Student: The target is galactitol-specific phosphotransferase enzyme IIB component from Hyphomicrobiales, possibly just one domain of it.

Target sequence: MAKQKTVLFACGTGVATSTAVNAAVTEAMKSRGLTFNAMQCKATEVPSLADNVDLIVSTTPISASVTVPVIKGLAFLTGIGKDKALDDIEAELRK

Starting nanobody: QVQLVESGGGLVQPGRSLRLSCAASGYTVSIYDMAWYRQAPGKQRELVASIDVWDRITYADSVKGRFTISRDNGKNTVYLQMNSLKPEDTAVYYCNVGAKKYWGQGTQVTVSS

Predicted structure:
């Protein structure tokens, strides 16, 4: 059984930003024929969760280095760099 | 396959400059933390410089003001510009993907008069 990939959405102190980014990425990947499991957390929680996910999308810097790829999620709020961010996410999900 | 290939090393006189390159395949350098390490004979491998996904940079104290790490996402390559080289900089320099234990073969830098 092929396992679906897990994406961790992180932001500073509030959840509204990571929820908005999650919704935007979910919709964009659906139009590309992709789905994933979504998790959300605060950026400070990322180091403790990173080993259990395949990709991180964060609107704020992460305090510790992680071995999982990190996409800058602010692109989905500003629109700047959104196409590249979506292409990077798609490439990681298709691995 | 994932591969990191370092280049740009050589033998130079003190005070001169070198630019190291790390060409990555299998990793997109813009979405990983990247670092340069070095290892002199008989010494432990040590961090020289790192650059994270947000372009936050860290340097070893011994190289601050002389070395500059940078990233070219279009070429999927990380660089180390080494100015004002000293004999103490003599080492094999390695590219590393963040906290991963994945290393290239290294490139020799020798600074000698």
């Amino acid at each position: 059984m092929a396992k679906q990939k897990t994406v961790l959405f992180a932001c500073g102190t509030g959840v509204a930003t990571s929820t908005a980014v999650n919704a935007a990425v979910t919709e964009a990947m659906k139009s590309r024929g992709l789905t994933f499991n979504a998790m959300q957390c605060k950026a400070t929680e990322v180091p403790s969760l990173a080993d259990n996910v395949d990709l991180i999308v964060s609107t704020t810097p992460i305090s510790a280095s992680v071995t999982v790829p990190v996409i800058k999620g602010l692109a989905f709020l500003t629109g700047i760099g959104k196409d590249k961010a979506l292409d990077d996410i798609e490439a990681e999900l298709r691995k | 396959q994932v591969q990191l290939v370092e280049s740009g090393g050589g033998l130079v006189q003190p005070g001169r400059s070198l630019r190291l390159s790390c060409a990555a395949s299998g990793y997109t350098v813009s979405i990983y933390d990247m670092a340069w390490y070095r290892q002199a004979p008989g010494k432990q491998r040590e961090l020289v410089a790192s650059i994270d996904v947000w372009d936050r940079i860290t340097y070893a104290d011994s190289v601050k003001g002389r070395f500059t790490i940078s990233r070219d996402n279009g070429k999927n390559t990380v660089y180390l510009q080494m100015n004002s080289l000293k004999p103490e900089d003599t080492a094999v320099y390695y590219c590393n993907v963040g906290a991963k234990k994945y290393w290239g073969q290294g490139t020799q830098v020798t600074v000698s008069s």

All structures and binding effects here are computed predictions rather than measurements.

Numbering sequentially along each chain, what happens with binder edits Asp33 to Gly and Arg56 to Tyr?

Tutor: Predicted affinity decreases. Asp33 in CDR1 hydrogen-bonds to target Ser65, and Arg56 in CDR2 to the backbone of target Ile62. Neither replacement keeps a steady contact, so either lost bond could be responsible. The starting design remains the incumbent.

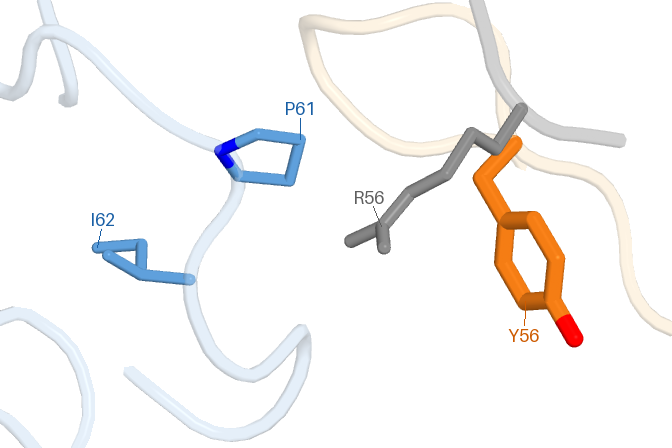
Arg56 to Tyr beside target Pro61 and Ile62, with the old side chain gray, the new one orange and target residues blue. Here and below, any dashes link polar atoms that lie close in one sampled model; only those that persist from model to model count as bonds in the text.

Student: What about Ala99 to Glu, in CDR3?

Tutor: The calculation disfavors it. Alanine rests against target Ser65, whereas glutamate only grazes Ser65 and Thr67. A long, charged side chain probably suits this uncharged loop poorly.

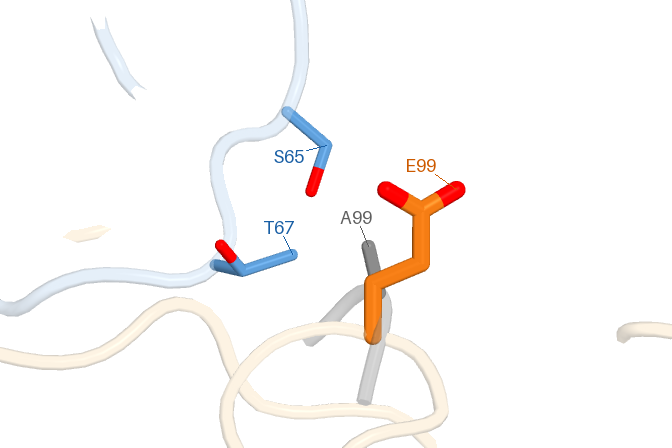
Ala99 to Glu, with target Ser65 and Thr67.

Student: And Ile31 to Gly, in CDR1?

Tutor: A large predicted loss. Ile31 packs against target Pro69, Ile71, Asp88 and Glu92, and forms a backbone-to-backbone hydrogen bond with the strand residue Val70. With glycine, no reliable binding arrangement emerges. Removing the side chain likely strips away packing and loosens the backbone that makes this bond.

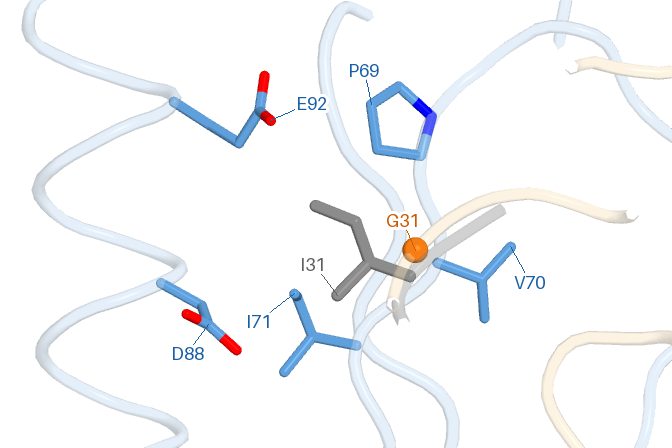
Ile31 to Gly, with target Pro69, Val70, Ile71, Asp88 and Glu92.

Student: How does the neighboring Tyr32 to Met fare?

Tutor: Predicted affinity is essentially unchanged. Methionine keeps tyrosine's contact with target Pro69 and adds Val68, while binder Val53 loses its packing against target Lys72. A flexible nonpolar side chain seems an adequate substitute for the ring, but the incumbent stays.

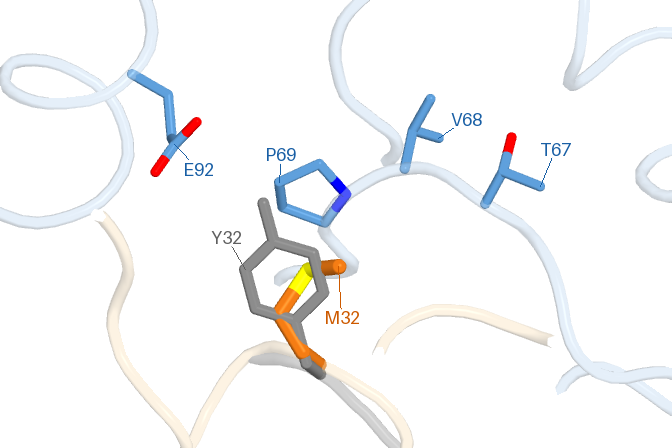
Tyr32 to Met, with target Thr67, Val68, Pro69 and Glu92.

Student: What does Lys100 to His do?

Tutor: The calculation is indifferent, so lysine stays. Neither side chain at this CDR3 position holds a steady contact with the target.

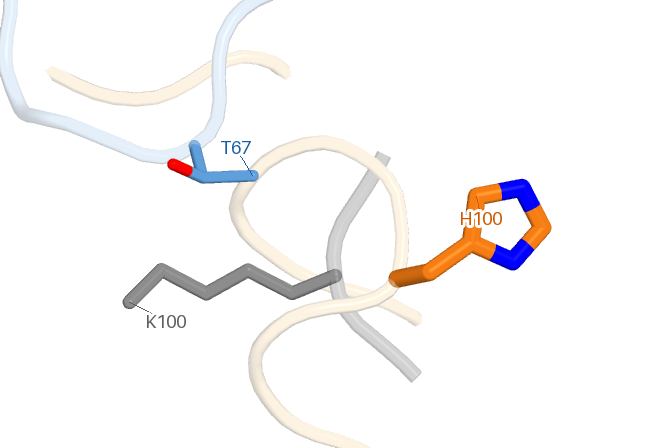
Lys100 to His, with target Thr67.

Student: And Ala99 to Asn?

Tutor: Predicted affinity increases, making this the incumbent. Asparagine keeps the packing against target Ser65, extends it to Val66 and hydrogen-bonds to the Val66 backbone, although binder Asp33 loses its bond to Ser65. A short, neutral amide plausibly suits the loop's exposed backbone better than glutamate does.

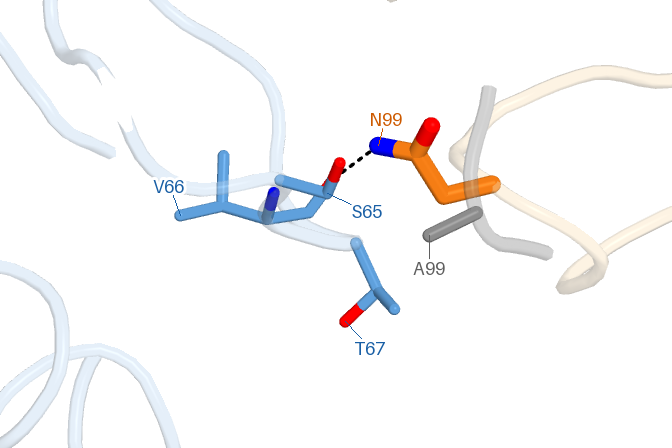
Ala99 to Asn, with target Ser65, Val66 and Thr67.

Student: What about Thr28 to Asp with Gly98 to Asp?

Tutor: The pair is strongly disfavored by the calculation, which finds no convincing complex. In the incumbent, Thr28 in CDR1 brushes target Lys84 and Asp88, and Gly98 in CDR3 brushes Val66 and Thr67. One new carboxylate might repel Asp88 and the other crowd the loop, but their effects cannot be separated.

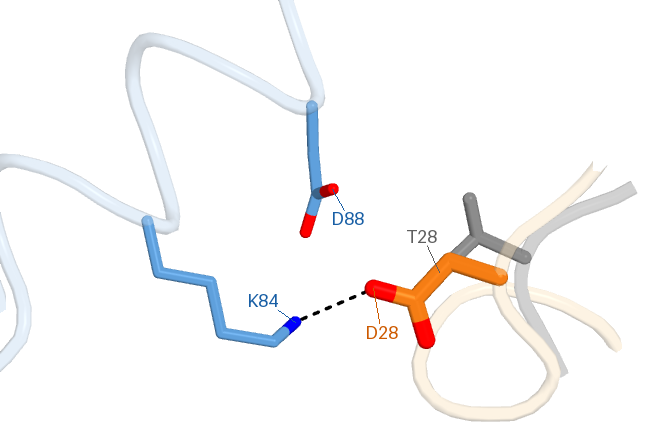
Thr28 to Asp, with target Lys84 and Asp88.

Student: And Asp33 to Ser with Gly98 to Ala?

Tutor: A predicted gain, and both edits enter the incumbent. Asp33 only skims target Ser65 and Val66, whereas serine hydrogen-bonds to the Ala64 backbone. Alanine's methyl group turns a glancing contact into packing against target Thr67. Binder Asn99 also shifts its backbone partner from target Val66 to Ser65. Small side chains appear to fit this loop well, though neither edit earns the credit alone.

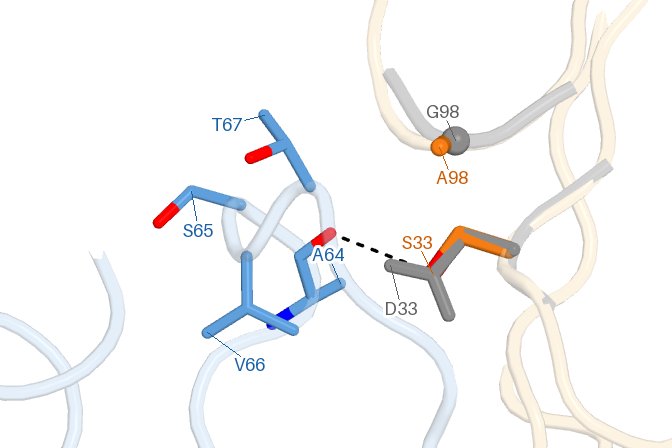
Gly98 to Ala and Asp33 to Ser, with target Ala64, Ser65, Val66 and Thr67.

Student: What happens with Ser33 to Asp and Arg56 to Ile?

Tutor: Predicted affinity falls. Aspartate gives up the bond to target Ala64 and only grazes Val66. Isoleucine cannot replace arginine's bond to the target Ile62 backbone and makes no lasting contact. Binder Asn99 loses its Ser65 bond too, so the cost may be spread along the loop.

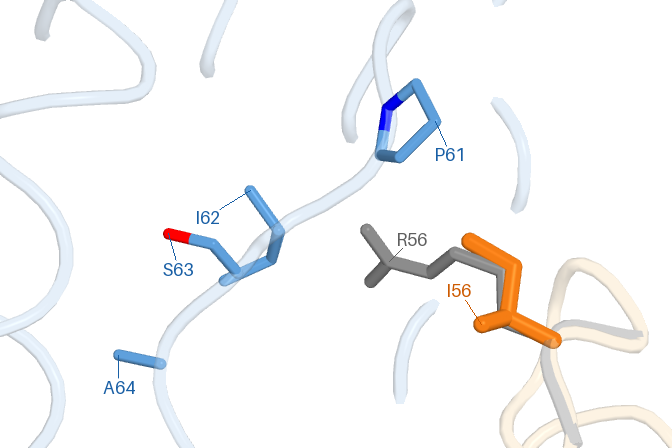
Arg56 to Ile, with target Pro61, Ile62, Ser63 and Ala64.

Student: How about Ile31 to His?

Tutor: There is no appreciable predicted change, and isoleucine stays. Histidine preserves the packing against target Pro69, Ile71, Asp88 and Glu92 and the backbone bond with Val70. It adds a hydrogen bond to Glu92 without evident benefit. Alongside glycine, this suggests that filling the space matters more than being strictly nonpolar.

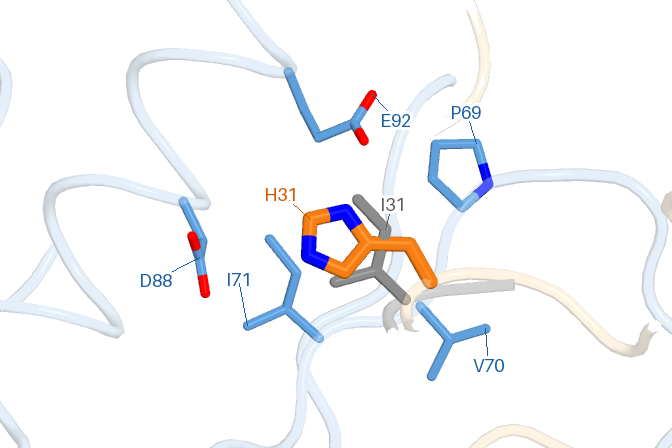
Ile31 to His, with target Pro69, Val70, Ile71, Asp88 and Glu92.

Student: And Trp54 to Phe, in CDR2?

Tutor: That brings a predicted loss. Tryptophan spreads across target Ser58, Thr60, Pro61, Ile62, Val70 and Lys72. Phenylalanine no longer reaches Ser58 or Ile62, so its smaller ring probably covers too little of this surface.

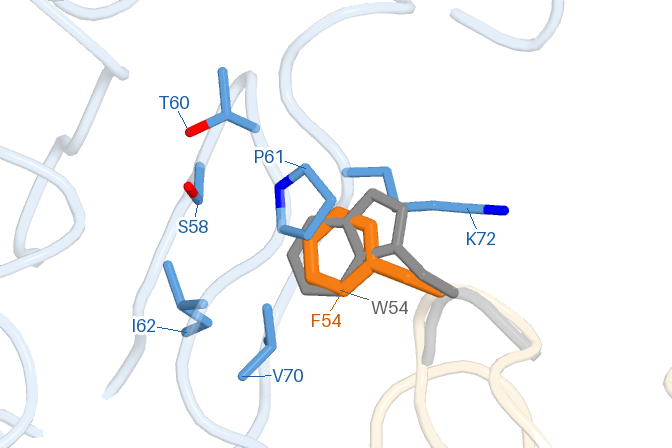
Trp54 to Phe, with target Ser58, Thr60, Pro61, Ile62, Val70 and Lys72.

Student: What about Asp52 to Phe with Trp54 to Thr?

Tutor: Predicted affinity drops sharply, and the modelled arrangement becomes unreliable. Threonine is far too small to span tryptophan's patch, while phenylalanine adds bulk where Asp52 sits against target Ala64. The previous variant makes the missing tryptophan a suspect, but both edits may contribute.

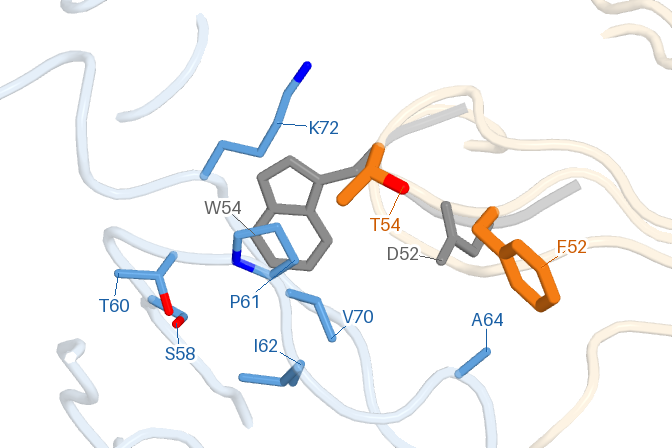
Trp54 to Thr and Asp52 to Phe, laid onto the incumbent's pose, with target Ser58, Thr60, Pro61, Ile62, Ala64, Val70 and Lys72.

Student: And Val53 to Asn with Ala98 to Leu?

Tutor: The calculation strongly disfavors them. Position 53 in CDR2 trades packing against target Val70 and Lys72 for hydrogen bonds to both. Leucine only skims target Ala64 and Thr67, losing alanine's closer fit. Binder Trp54, Asn99 and Lys101 also lose packing against target Ser58, Ser65 and Thr67, respectively. The new bonds apparently cannot offset this wider loosening, whichever edit causes it.

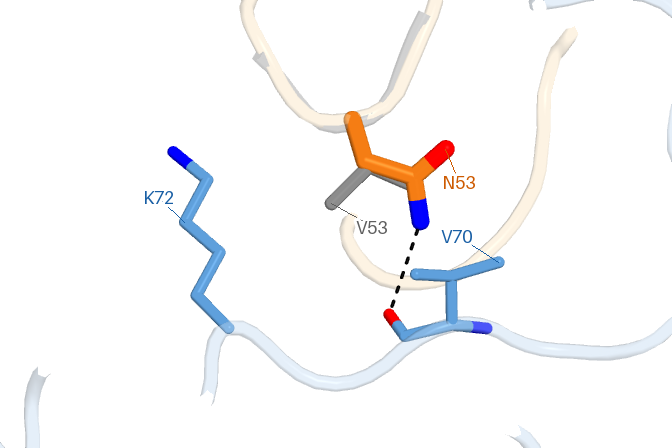
Val53 to Asn, with target Val70 and Lys72.

Student: What does Gly26 to Tyr do, in CDR1?

Tutor: It is favored by the calculation and joins the incumbent. The backbone at position 26 keeps its hydrogen bond to target Lys95, and tyrosine adds packing against that residue. An aromatic ring can lie along lysine's hydrocarbon stem, which may explain the gain.

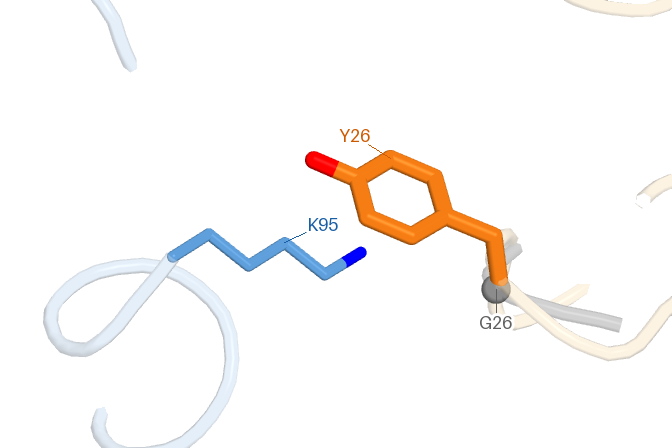
Gly26 to Tyr, with target Lys95.

Student: How do Tyr27 to Trp and Tyr32 to Asn fare?

Tutor: Together they give a large predicted loss. Tryptophan loses Tyr27's light touch on target Lys95. Asparagine only grazes target Pro69, where Tyr32 packs against both Val68 and Pro69. Binder Ser33 and Asp52 also lose their contacts with target Ala64, and Asn99 its bond to Ser65. Since methionine is tolerated, position 32 may need nonpolar bulk, but the edit at 27 could matter as much.

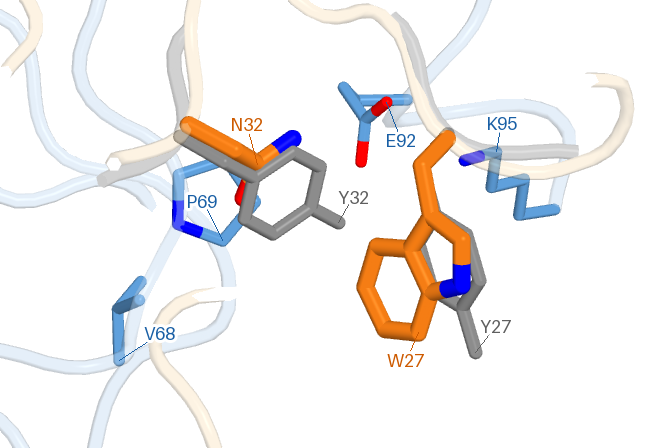
Tyr32 to Asn and Tyr27 to Trp, with target Val68, Pro69, Glu92 and Lys95.

Student: And Tyr27 to Glu?

Tutor: Predicted affinity decreases steeply. Glutamate forms a salt bridge with target Lys95 but sits close to the like-charged Glu92, and binder Tyr26 loses both its bond and its packing with Lys95. Those costs seem to outweigh the bridge. Tyr27 may also help shape CDR1, despite its slight target contact.

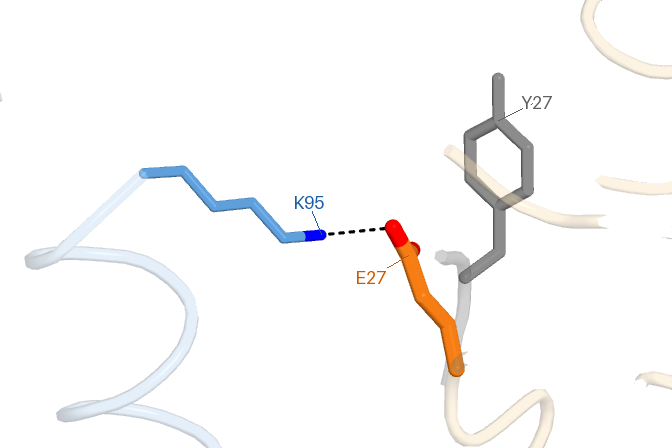
Tyr27 to Glu, with target Lys95.

Student: What about Asn99 to Leu?

Tutor: The calculation disfavors it. Asparagine packs against target Ser65 and hydrogen-bonds to its backbone, whereas leucine merely brushes Ser65 and Thr67. Leucine is similar in size but has no polar group, which points to the amide as the useful feature.

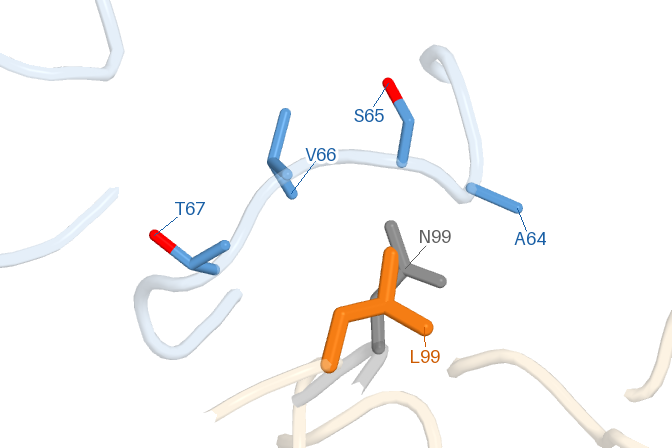
Asn99 to Leu, with target Ala64, Ser65, Val66 and Thr67.

Student: Which design comes out best overall?

Tutor: The incumbent carrying Gly26 to Tyr, Asp33 to Ser, Gly98 to Ala and Ala99 to Asn. Its predicted affinity is far above the starting design's, and its interface is modelled with confidence.

Final sequence: QVQLVESGGGLVQPGRSLRLSCAASYYTVSIYSMAWYRQAPGKQRELVASIDVWDRITYADSVKGRFTISRDNGKNTVYLQMNSLKPEDTAVYYCNVANKKYWGQGTQVTVSS

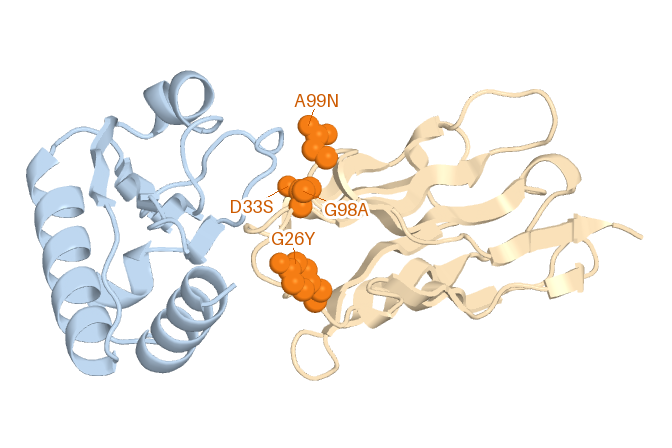
The whole final complex, with the target pale blue, the binder pale orange and side chains that differ from the start as orange spheres.

Student: So what does this target want from a binder?

Tutor: The predictions favor substantial side chains at the main packing sites. Binder position 31 takes isoleucine or histidine, between target Pro69, Ile71 and the helix, with its backbone bonded to Val70. Position 54 prefers tryptophan across the patch around target Pro61 and Lys72, with Val53 alongside. Tyrosine or methionine at 32 covers target Val68 and Pro69, and tyrosine at 26 packs against Lys95.

Along the target loop from Ile62 to Thr67, they favor backbone hydrogen bonds from binder Ser33, Arg56 and Asn99, with a compact Ala98. Of these positions, only 99 is tested on its own.

The calculations argue against shrinking binder residues 31 or 54, and against glutamate or leucine at 99. They also discourage glutamate at 27, near target Glu92, and more tentatively aspartate at 28 or 98. An extra hydrogen bond or salt bridge offers little predicted benefit when the surrounding packing is lost.